The target was a STAS domain-containing protein from Gammaproteobacteria.

Target sequence: MNKGQIFVGETDGNYLIKMNGDVRVTLCASLNHYVERIFTNRNVKNVLVDLLETEGVDSTTLGLLTKLALSSKRLFGVAPLLFCDNPGILRTLESMSLDEIFSIIDQPSTASGVEGGLEELPCDNCDEEEARRSVLEAHRLLVEINPQCEAEFIDLIHYLEDEVNKQF

Starting nanobody, numbered sequentially rather than by an antibody scheme: QLQLVESGGGLVQAGGSLRLSCTASGSASRMGWFRQGPGKEREFVASIKVRNGRTYYVDSVKGRFTISRDNAKNTLYLQMNSLKSEDTAVYYCAAFRIVLGYISRHWGKGTRVTVSS

Folding the sequences together gives this model.
């Protein structure tokens, strides 16, 4: 199973997030920081997530993608696109309602609109506390959009709330 | 404002069946059923995605309850078979919408189901 990598780029308000391999929680702080950087920009024209080379995504990554899609619509009126043709990944996306917040394209013929080299997001600088906050935020969003998942995630959410707020 | 009207509740003996109905006044991305038993918090029972018909169930009702939808009539059903006393609750129809990046949840007034032993 290939180690997960996330590559990002921007050209003239066109944002690309490309995910390769098995994308796991180790990348979540870097991904969350990049997603938040998009939101500070004034000229967001398109948001594209490219999962064509993705072999796996975990629930934290799905939650952060949910954050991206909802915020893009809310802040910029931008309908985010998602490239994916892997049936296993598509099933995972549908299980968490990402098909309702992304326009999923399984036979893309259009260029991303992003030119130049892509930047790889680092995972070697992840602060454990920042990762925990990103995991907590992601799972809160997944439960909000997917009420059928509450029983599955509520113990994790409560555990992370205690860890983040160590003030007993 | 999206309105949801439930019907089909009632008194039934254990082992019996009921079919709940919920008619919605508008569109939703997902519809489902929740229930609240005496002295308990509201809990998820079943849901269906409107677009593709995919269904989800809480474990305690799998194999006994079937959720379905008539897209043309915008009506949601819950077929409840092999009812048990622990299924006694007020059953709420719910609809979920995602509009302009905001998630909204809409609830019916509920229909009472009582399962006698």
């Amino acid at each position: 199973m290939n180690k997960g990598q996330i590559f990002v780029g921007e050209t003239d308000g066109n944002y690309l997030i490309k995910m390769n391999g098995d994308v796991r929680v180790t990348l979540c702080a870097s991904l969350n920081h990049y997603v938040e950087r998009i939101f500070t920009n004034r000229n967001v024209k398109n948001v594209l997530v490219d999962l064509l080379e993705t072999e796996g995504v975990d629930s934290t990554t799905l939650g952060l993608l949910t954050k991206l899609a909802l915020s893009s619509k809310r802040l910029f009126g931008v309908a985010p696109l998602l490239f994916c043709d892997n049936p296993g990944i598509l099933r995972t996306l549908e299980s968490m309602s990402l098909d309702e917040i992304f326009s999923i394209i399984d036979q893309p013929s259009t260029a991303s609109g992003v030119e130049g080299g892509l930047e790889e997001l680092p995972c070697d600088n992840c602060d454990e506390e920042e990762a925990r906050r990103s995991v907590l935020e992601a799972h809160r969003l997944l439960v909000e959009i997917n009420p059928q998942c509450e029983a599955e995630f509520i113990d994790l959410i409560h555990y992370l709330e205690d860890e983040v707020n160590k003030q007993f | 404002q999206l309105q949801l009207v439930e019907s089909g509740g009632g008194l039934v003996q254990a082992g019996g069946s009921l079919r709940l109905s919920c008619t919605a006044s508008g569109s939703a991305s997902r519809m489902g059923w929740f229930r609240q038993g005496p002295g308990k918090e509201r809990e998820f029972v079943a849901s269906i995605k409107v677009r593709n018909g995919r269904t989800y169930y809480v474990d305690s009702v799998k194999g006994r309850f079937t959720i379905s939808r008539d897209n043309a009539k915008n009506t949601l059903y819950l077929q409840m078979n092999s009812l048990k006393s622990e299924d006694t609750a007020v059953y709420y129809c719910a609809a979920f919408r995602i509009v302009l990046g905001y998630i909204s949840r809409h609830w019916g007034k509920g229909t009472r189901v009582t399962v006698s032993s």

All structures and binding effects described here were predicted by computation, and none was measured.

When F96L was introduced into the starting nanobody, predicted binding was greatly weakened. Binder F96 had rested against target P147, and with leucine there, no reliable bound arrangement emerged. Aromatic rings often stack well on proline, but one mutant could not show whether the ring itself was needed. The starting design remained the incumbent.

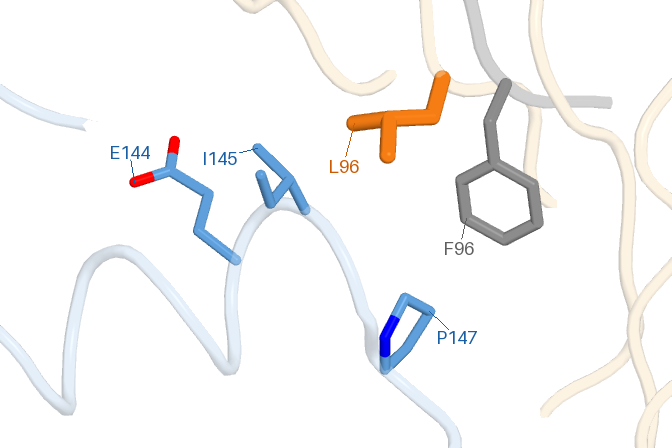
F96L beside target E144, I145 and P147, with the old side chain in gray, the new one in orange and target residues in blue. In every panel, a dashed line is a polar contact in that particular model; the description keeps to bonds found in a majority of the models.

The S29N mutant's modelled affinity was higher than the incumbent's. Serine had only grazed target E100, whereas the longer asparagine hydrogen-bonded to it. That bond apparently outweighed two losses at binder R30, its salt bridge to target E100 and its hydrogen bond to the target I145 backbone. S29N was carried forward.

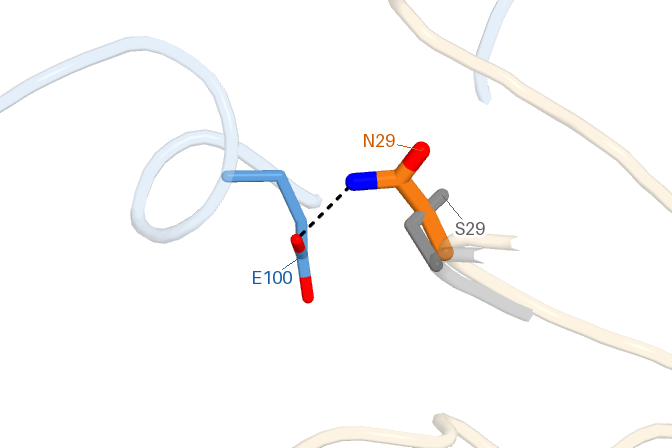
S29N beside target E100.

For predicted binding, I103P was beneficial. Isoleucine had lain against target L70, E144 and I145, and proline kept the latter two. Binder R30 gained contact with target P147, while binder R105 lost its hydrogen bond to the target E144 backbone. Proline restricts the backbone, so it may have helped by holding the loop in a suitable shape. This mutant became the incumbent.

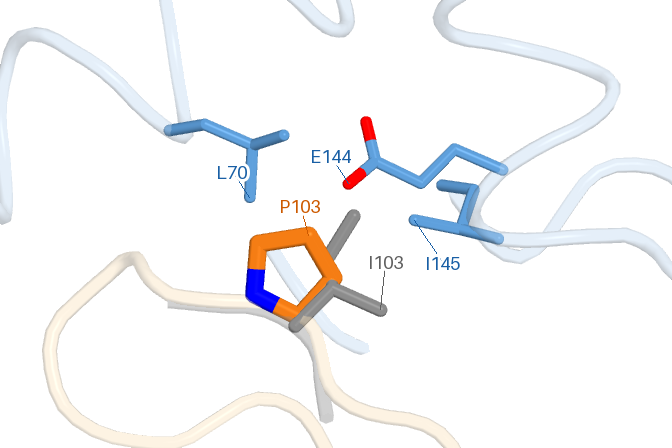
I103P with target L70, E144 and I145.

When I98L was introduced, computed binding was weakened. Isoleucine had touched both target I101 and I145, but leucine reached only I101. Nearby, binder R30 rearranged its contacts and binder N29 lost its bond to target E100. Isoleucine's branching probably fitted this hydrophobic pair better, and I98 stayed.

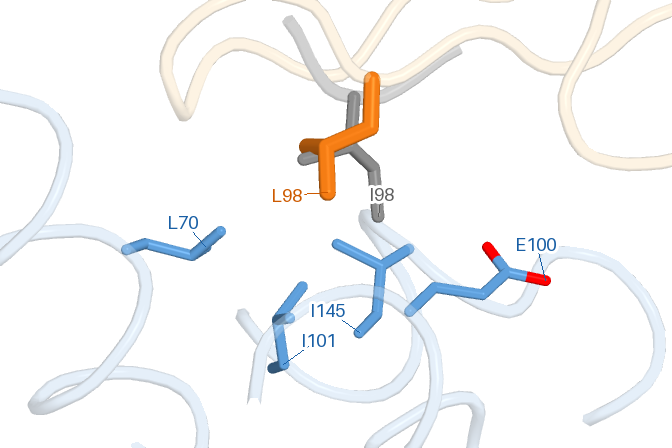
I98L with target L70, E100, I101 and I145.

The R30I mutant's predicted affinity was about the same as the incumbent's. Arginine had hydrogen-bonded to target S97, N146 and Q148 and leaned on P147; isoleucine kept only the P147 contact. Those hydrogen bonds therefore seemed to bring little net benefit. The edit was not kept.

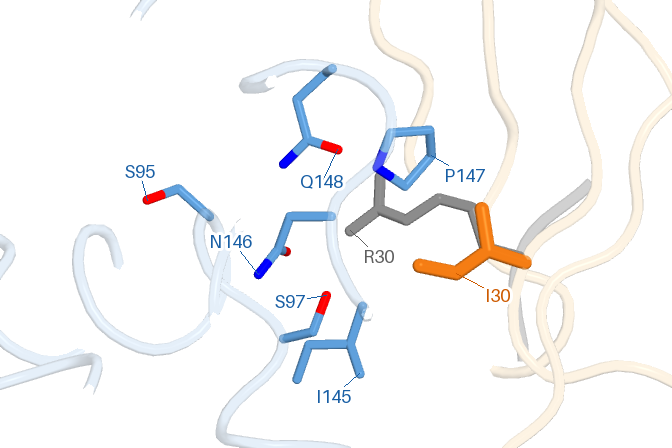
R30I with target S95, S97, I145, N146, P147 and Q148.

For modelled binding, R30G was beneficial. Glycine made no lasting contact with the target, but other residues adjusted. Binder K49 gained a hydrogen bond to target S97 and binder R105 settled against target P147, while binder K49 and N52 lost a salt bridge and a hydrogen bond, respectively, to target E94. Since isoleucine had not helped, the gain may have come from freeing space or loosening the backbone. R30G joined the incumbent.

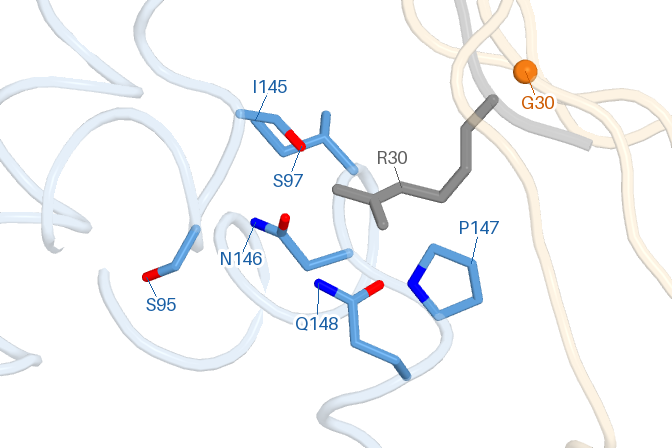
R30G with target S95, S97, I145, N146, P147 and Q148.

Introducing G101L sharply weakened predicted binding. Glycine had just brushed target L70, K73 and R74, and the mutant could not be placed on the target with confidence. Perhaps a side chain had no room there, or the loop needed backbone angles that favor glycine. The edit was dropped.

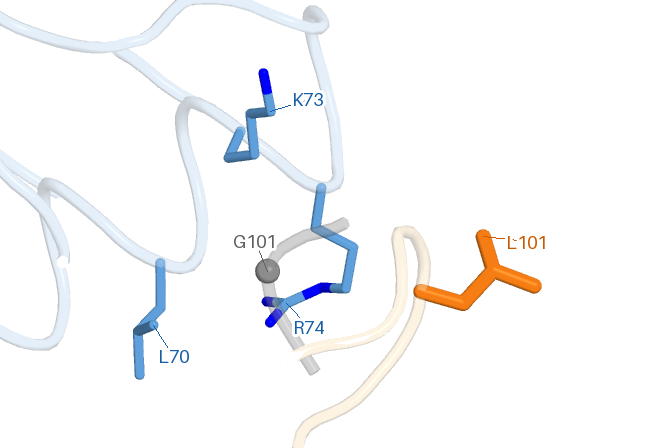
G101L laid onto the earlier design's pose, with target L70, K73 and R74.

The R51Y mutant's computed affinity roughly matched the incumbent's. Arginine had formed salt bridges with target D99 and E100; tyrosine lay against both and hydrogen-bonded to D99. Binder K49 picked up a salt bridge to target E100, although binder I98 and R105 lost packing on target I101 and P147, respectively. Gains and losses plausibly cancelled, and R51 stayed.

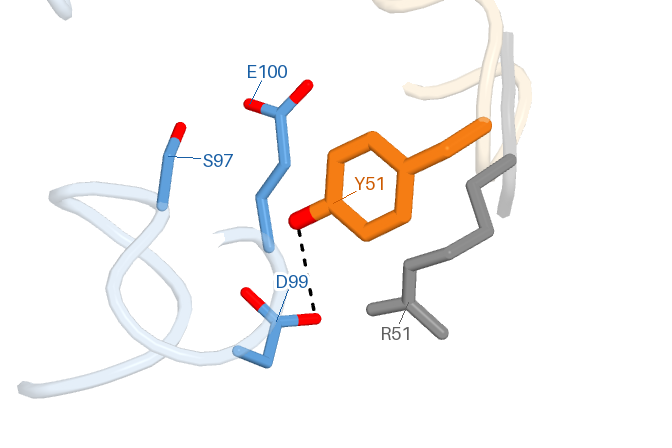
R51Y with target S97, D99 and E100.

For predicted binding, P103H was very harmful. In this incumbent, proline touched target L70, E144 and I145. Histidine added a hydrogen bond to E144 but lost L70, and binder R105 came away from target P147. The new bond was apparently a poor exchange for proline's compact, rigid fit, and P103 was retained.

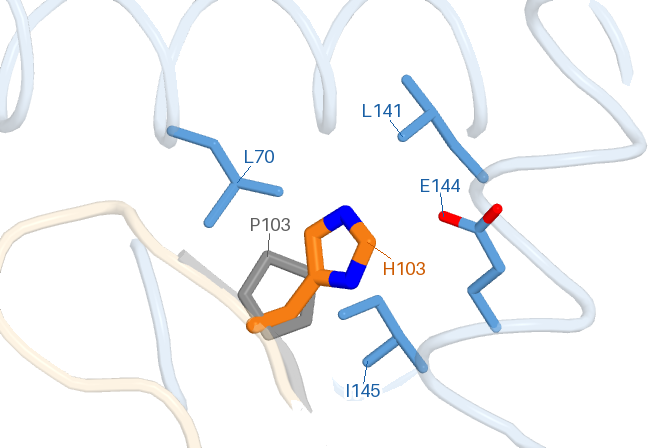
P103H with target L70, L141, E144 and I145.

When G101F was introduced, modelled binding was greatly weakened. Glycine's glancing approach to target L70, K73 and R74 gave way to a complex with no dependable structure. As with leucine, added bulk or lost backbone freedom was a likely cause. The incumbent stood.

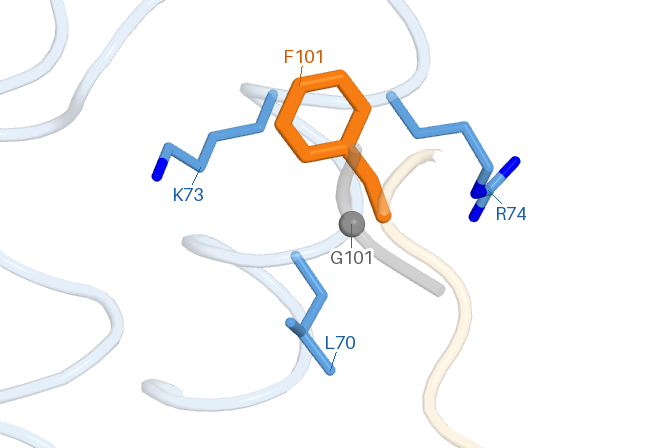
G101F with target L70, K73 and R74.

The G101Y mutant's expected affinity was far lower than the incumbent's. Tyrosine's hydroxyl could in principle have bonded to target K73 or R74, which glycine only skimmed, but again no trustworthy pose was found. Making the ring more polar did not rescue it, and glycine stayed.

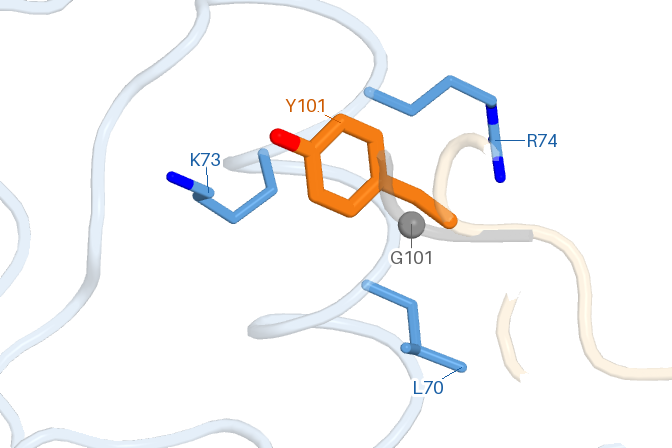
G101Y with target L70, K73 and R74.

For computed binding, Y56T/P103R was very harmful. Binder Y56 had hydrogen-bonded to the target S95 backbone and rested on Q148, while binder P103 had sat against target L70, E144 and I145. The double mutant had no well-defined binding mode, so this comparison could not divide the damage between the edits. Neither was kept.

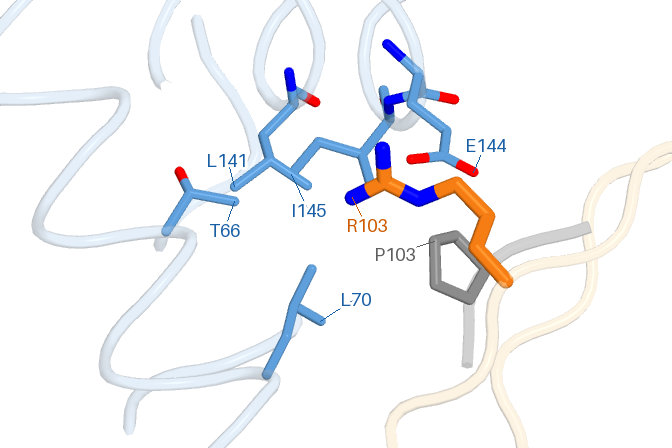
P103R laid onto the earlier design's pose, with target T66, L70, L141, E144 and I145.

When R54Y/Y102E was introduced, predicted binding improved. Binder R54 had touched only target S95, whereas tyrosine covered both E94 and S95 and hydrogen-bonded to E94. At binder position 102, glutamate preserved the packing against target R74 and added a salt bridge to it. Binder K49 also gained a hydrogen bond to the target S95 backbone. Either edit could have supplied the benefit, and both were carried forward.

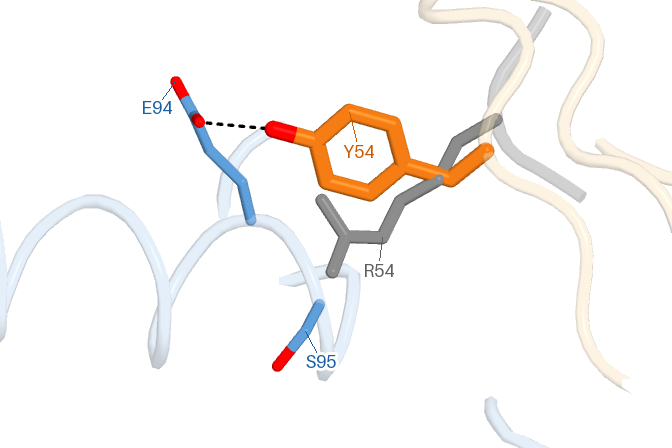
R54Y with target E94 and S95.

The Y56L mutant's modelled affinity was far below the incumbent's. Leucine still touched target Q148 but had no hydroxyl to offer the S95 backbone. Binder K49 also lost its bond to that backbone, binder Y54 its bond to target E94, and binder R51 its packing on target E100. Y56 thus appeared to steady a wider network, and it was retained.

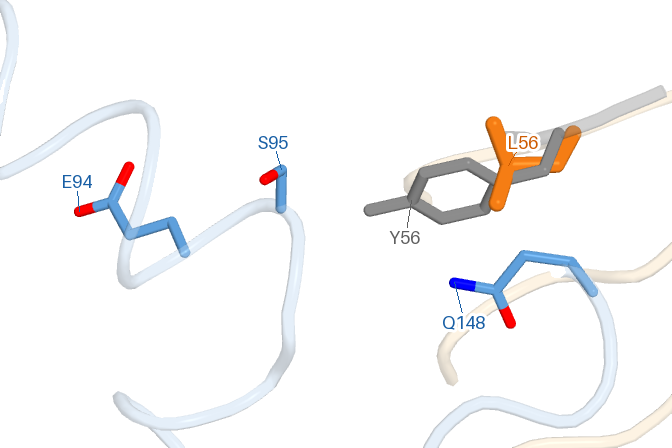
Y56L with target E94, S95 and Q148.

For predicted binding, F96V was inconsequential. Valine kept the contact with target P147 and added I145, while binder K49 exchanged its bonds to the target E94 and S95 backbone for packing on S95. An aromatic ring was evidently dispensable in this incumbent. The contacts did not explain why leucine had fared so much worse, though it was tried in a different background. F96 stayed.

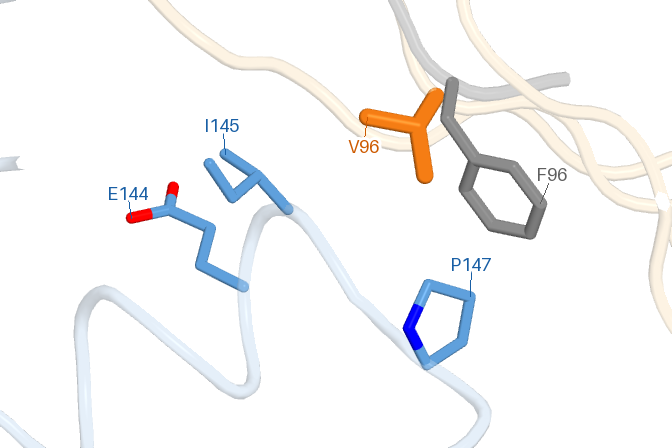
F96V with target E144, I145 and P147.

Introducing S104G weakened computed binding. Neither serine nor glycine touched the target consistently, so contacts offered no explanation. Glycine may have made the loop too flexible next to binder P103. The edit was dropped.

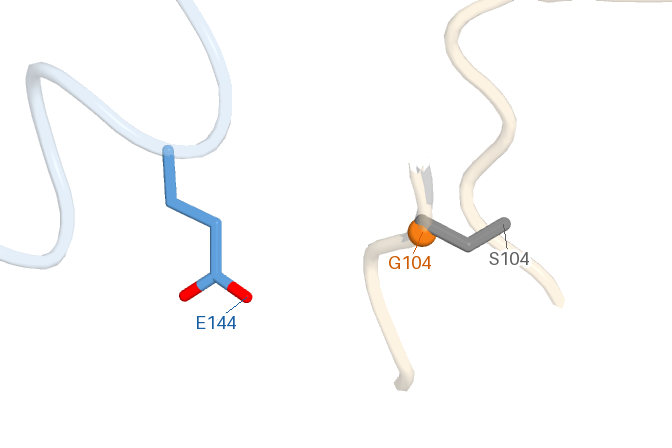
S104G beside target E144.

The P103R mutant's predicted affinity was much lower than the incumbent's. Arginine gave up proline's packing on target L70, E144 and I145 without finding a stable partner, despite the charge on E144, and binder R105 lost target P147. This edit could therefore do severe damage without Y56T. As with histidine, a large polar side chain seemed ill suited here, and proline stayed.

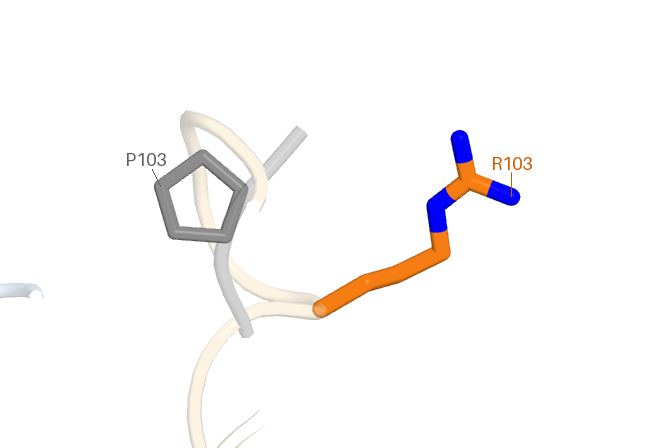
P103R with the old binder laid onto the new pose and no target residue near enough to draw.

For modelled binding, Y54F/G101E was very harmful. Phenylalanine still covered target E94 and S95 but lost the hydrogen bond to E94. Binder E101 only grazed target R74, and binder E102 lost its salt bridge to that residue, although binder L100 gained contact with target K73. Earlier mutants cast suspicion on replacing G101, but the missing hydroxyl could also have mattered. Neither edit was kept.

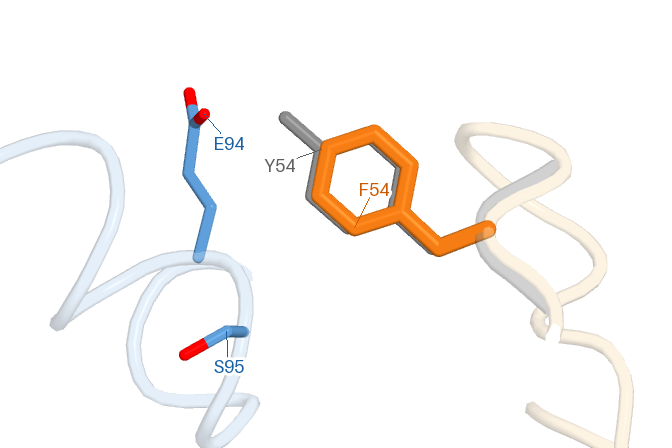
Y54F with target E94 and S95.

The best design of the series carried S29N/R30G/R54Y/Y102E/I103P. It was predicted to bind far better than the starting nanobody, and its interface was modelled with confidence.

Final sequence: QLQLVESGGGLVQAGGSLRLSCTASGSANGMGWFRQGPGKEREFVASIKVRNGYTYYVDSVKGRFTISRDNAKNTLYLQMNSLKSEDTAVYYCAAFRIVLGEPSRHWGKGTRVTVSS

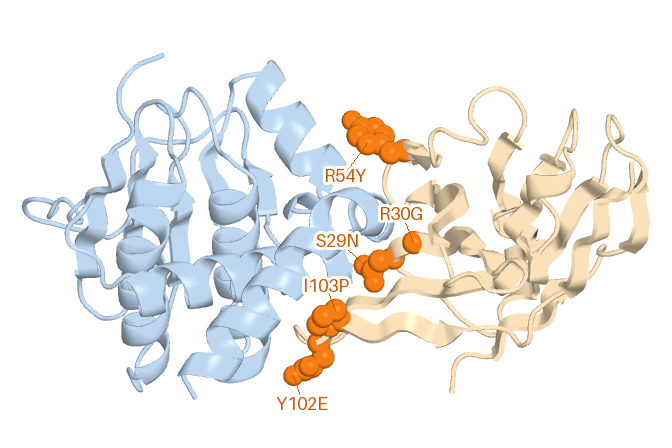
The whole final complex, with the target in pale blue, the binder in pale orange and side chains that differ from the start as orange spheres.

Taken together, the predictions favored a binder that covered the target's nonpolar surface with closely fitting side chains. Binder F34, F44, F96 and R105 gathered around target P147, binder I98 spanned target I101 and I145, and binder P103 met target L70, E144 and I145. Shape appeared to matter: isoleucine was preferred to leucine at 98 and proline to isoleucine at 103, while 96 accepted phenylalanine or valine.

Around that surface, the predictions favored complementary polar groups. Binder Y54, Y56 and K49 supplied hydrogen bonds to target E94, S95 and S97, with the clearest evidence for tyrosine at 56. Binder N29 and R51 faced the acidic target pair D99 and E100, with tyrosine serving about equally at 51, and binder E102 paired with target R74. Glycine was preferred at binder positions 30 and 101, and serine over glycine at 104. The predictions argued most strongly against bulky side chains at binder position 101, histidine or arginine at 103, leucine at 56 and, at least in the starting background, leucine at 96.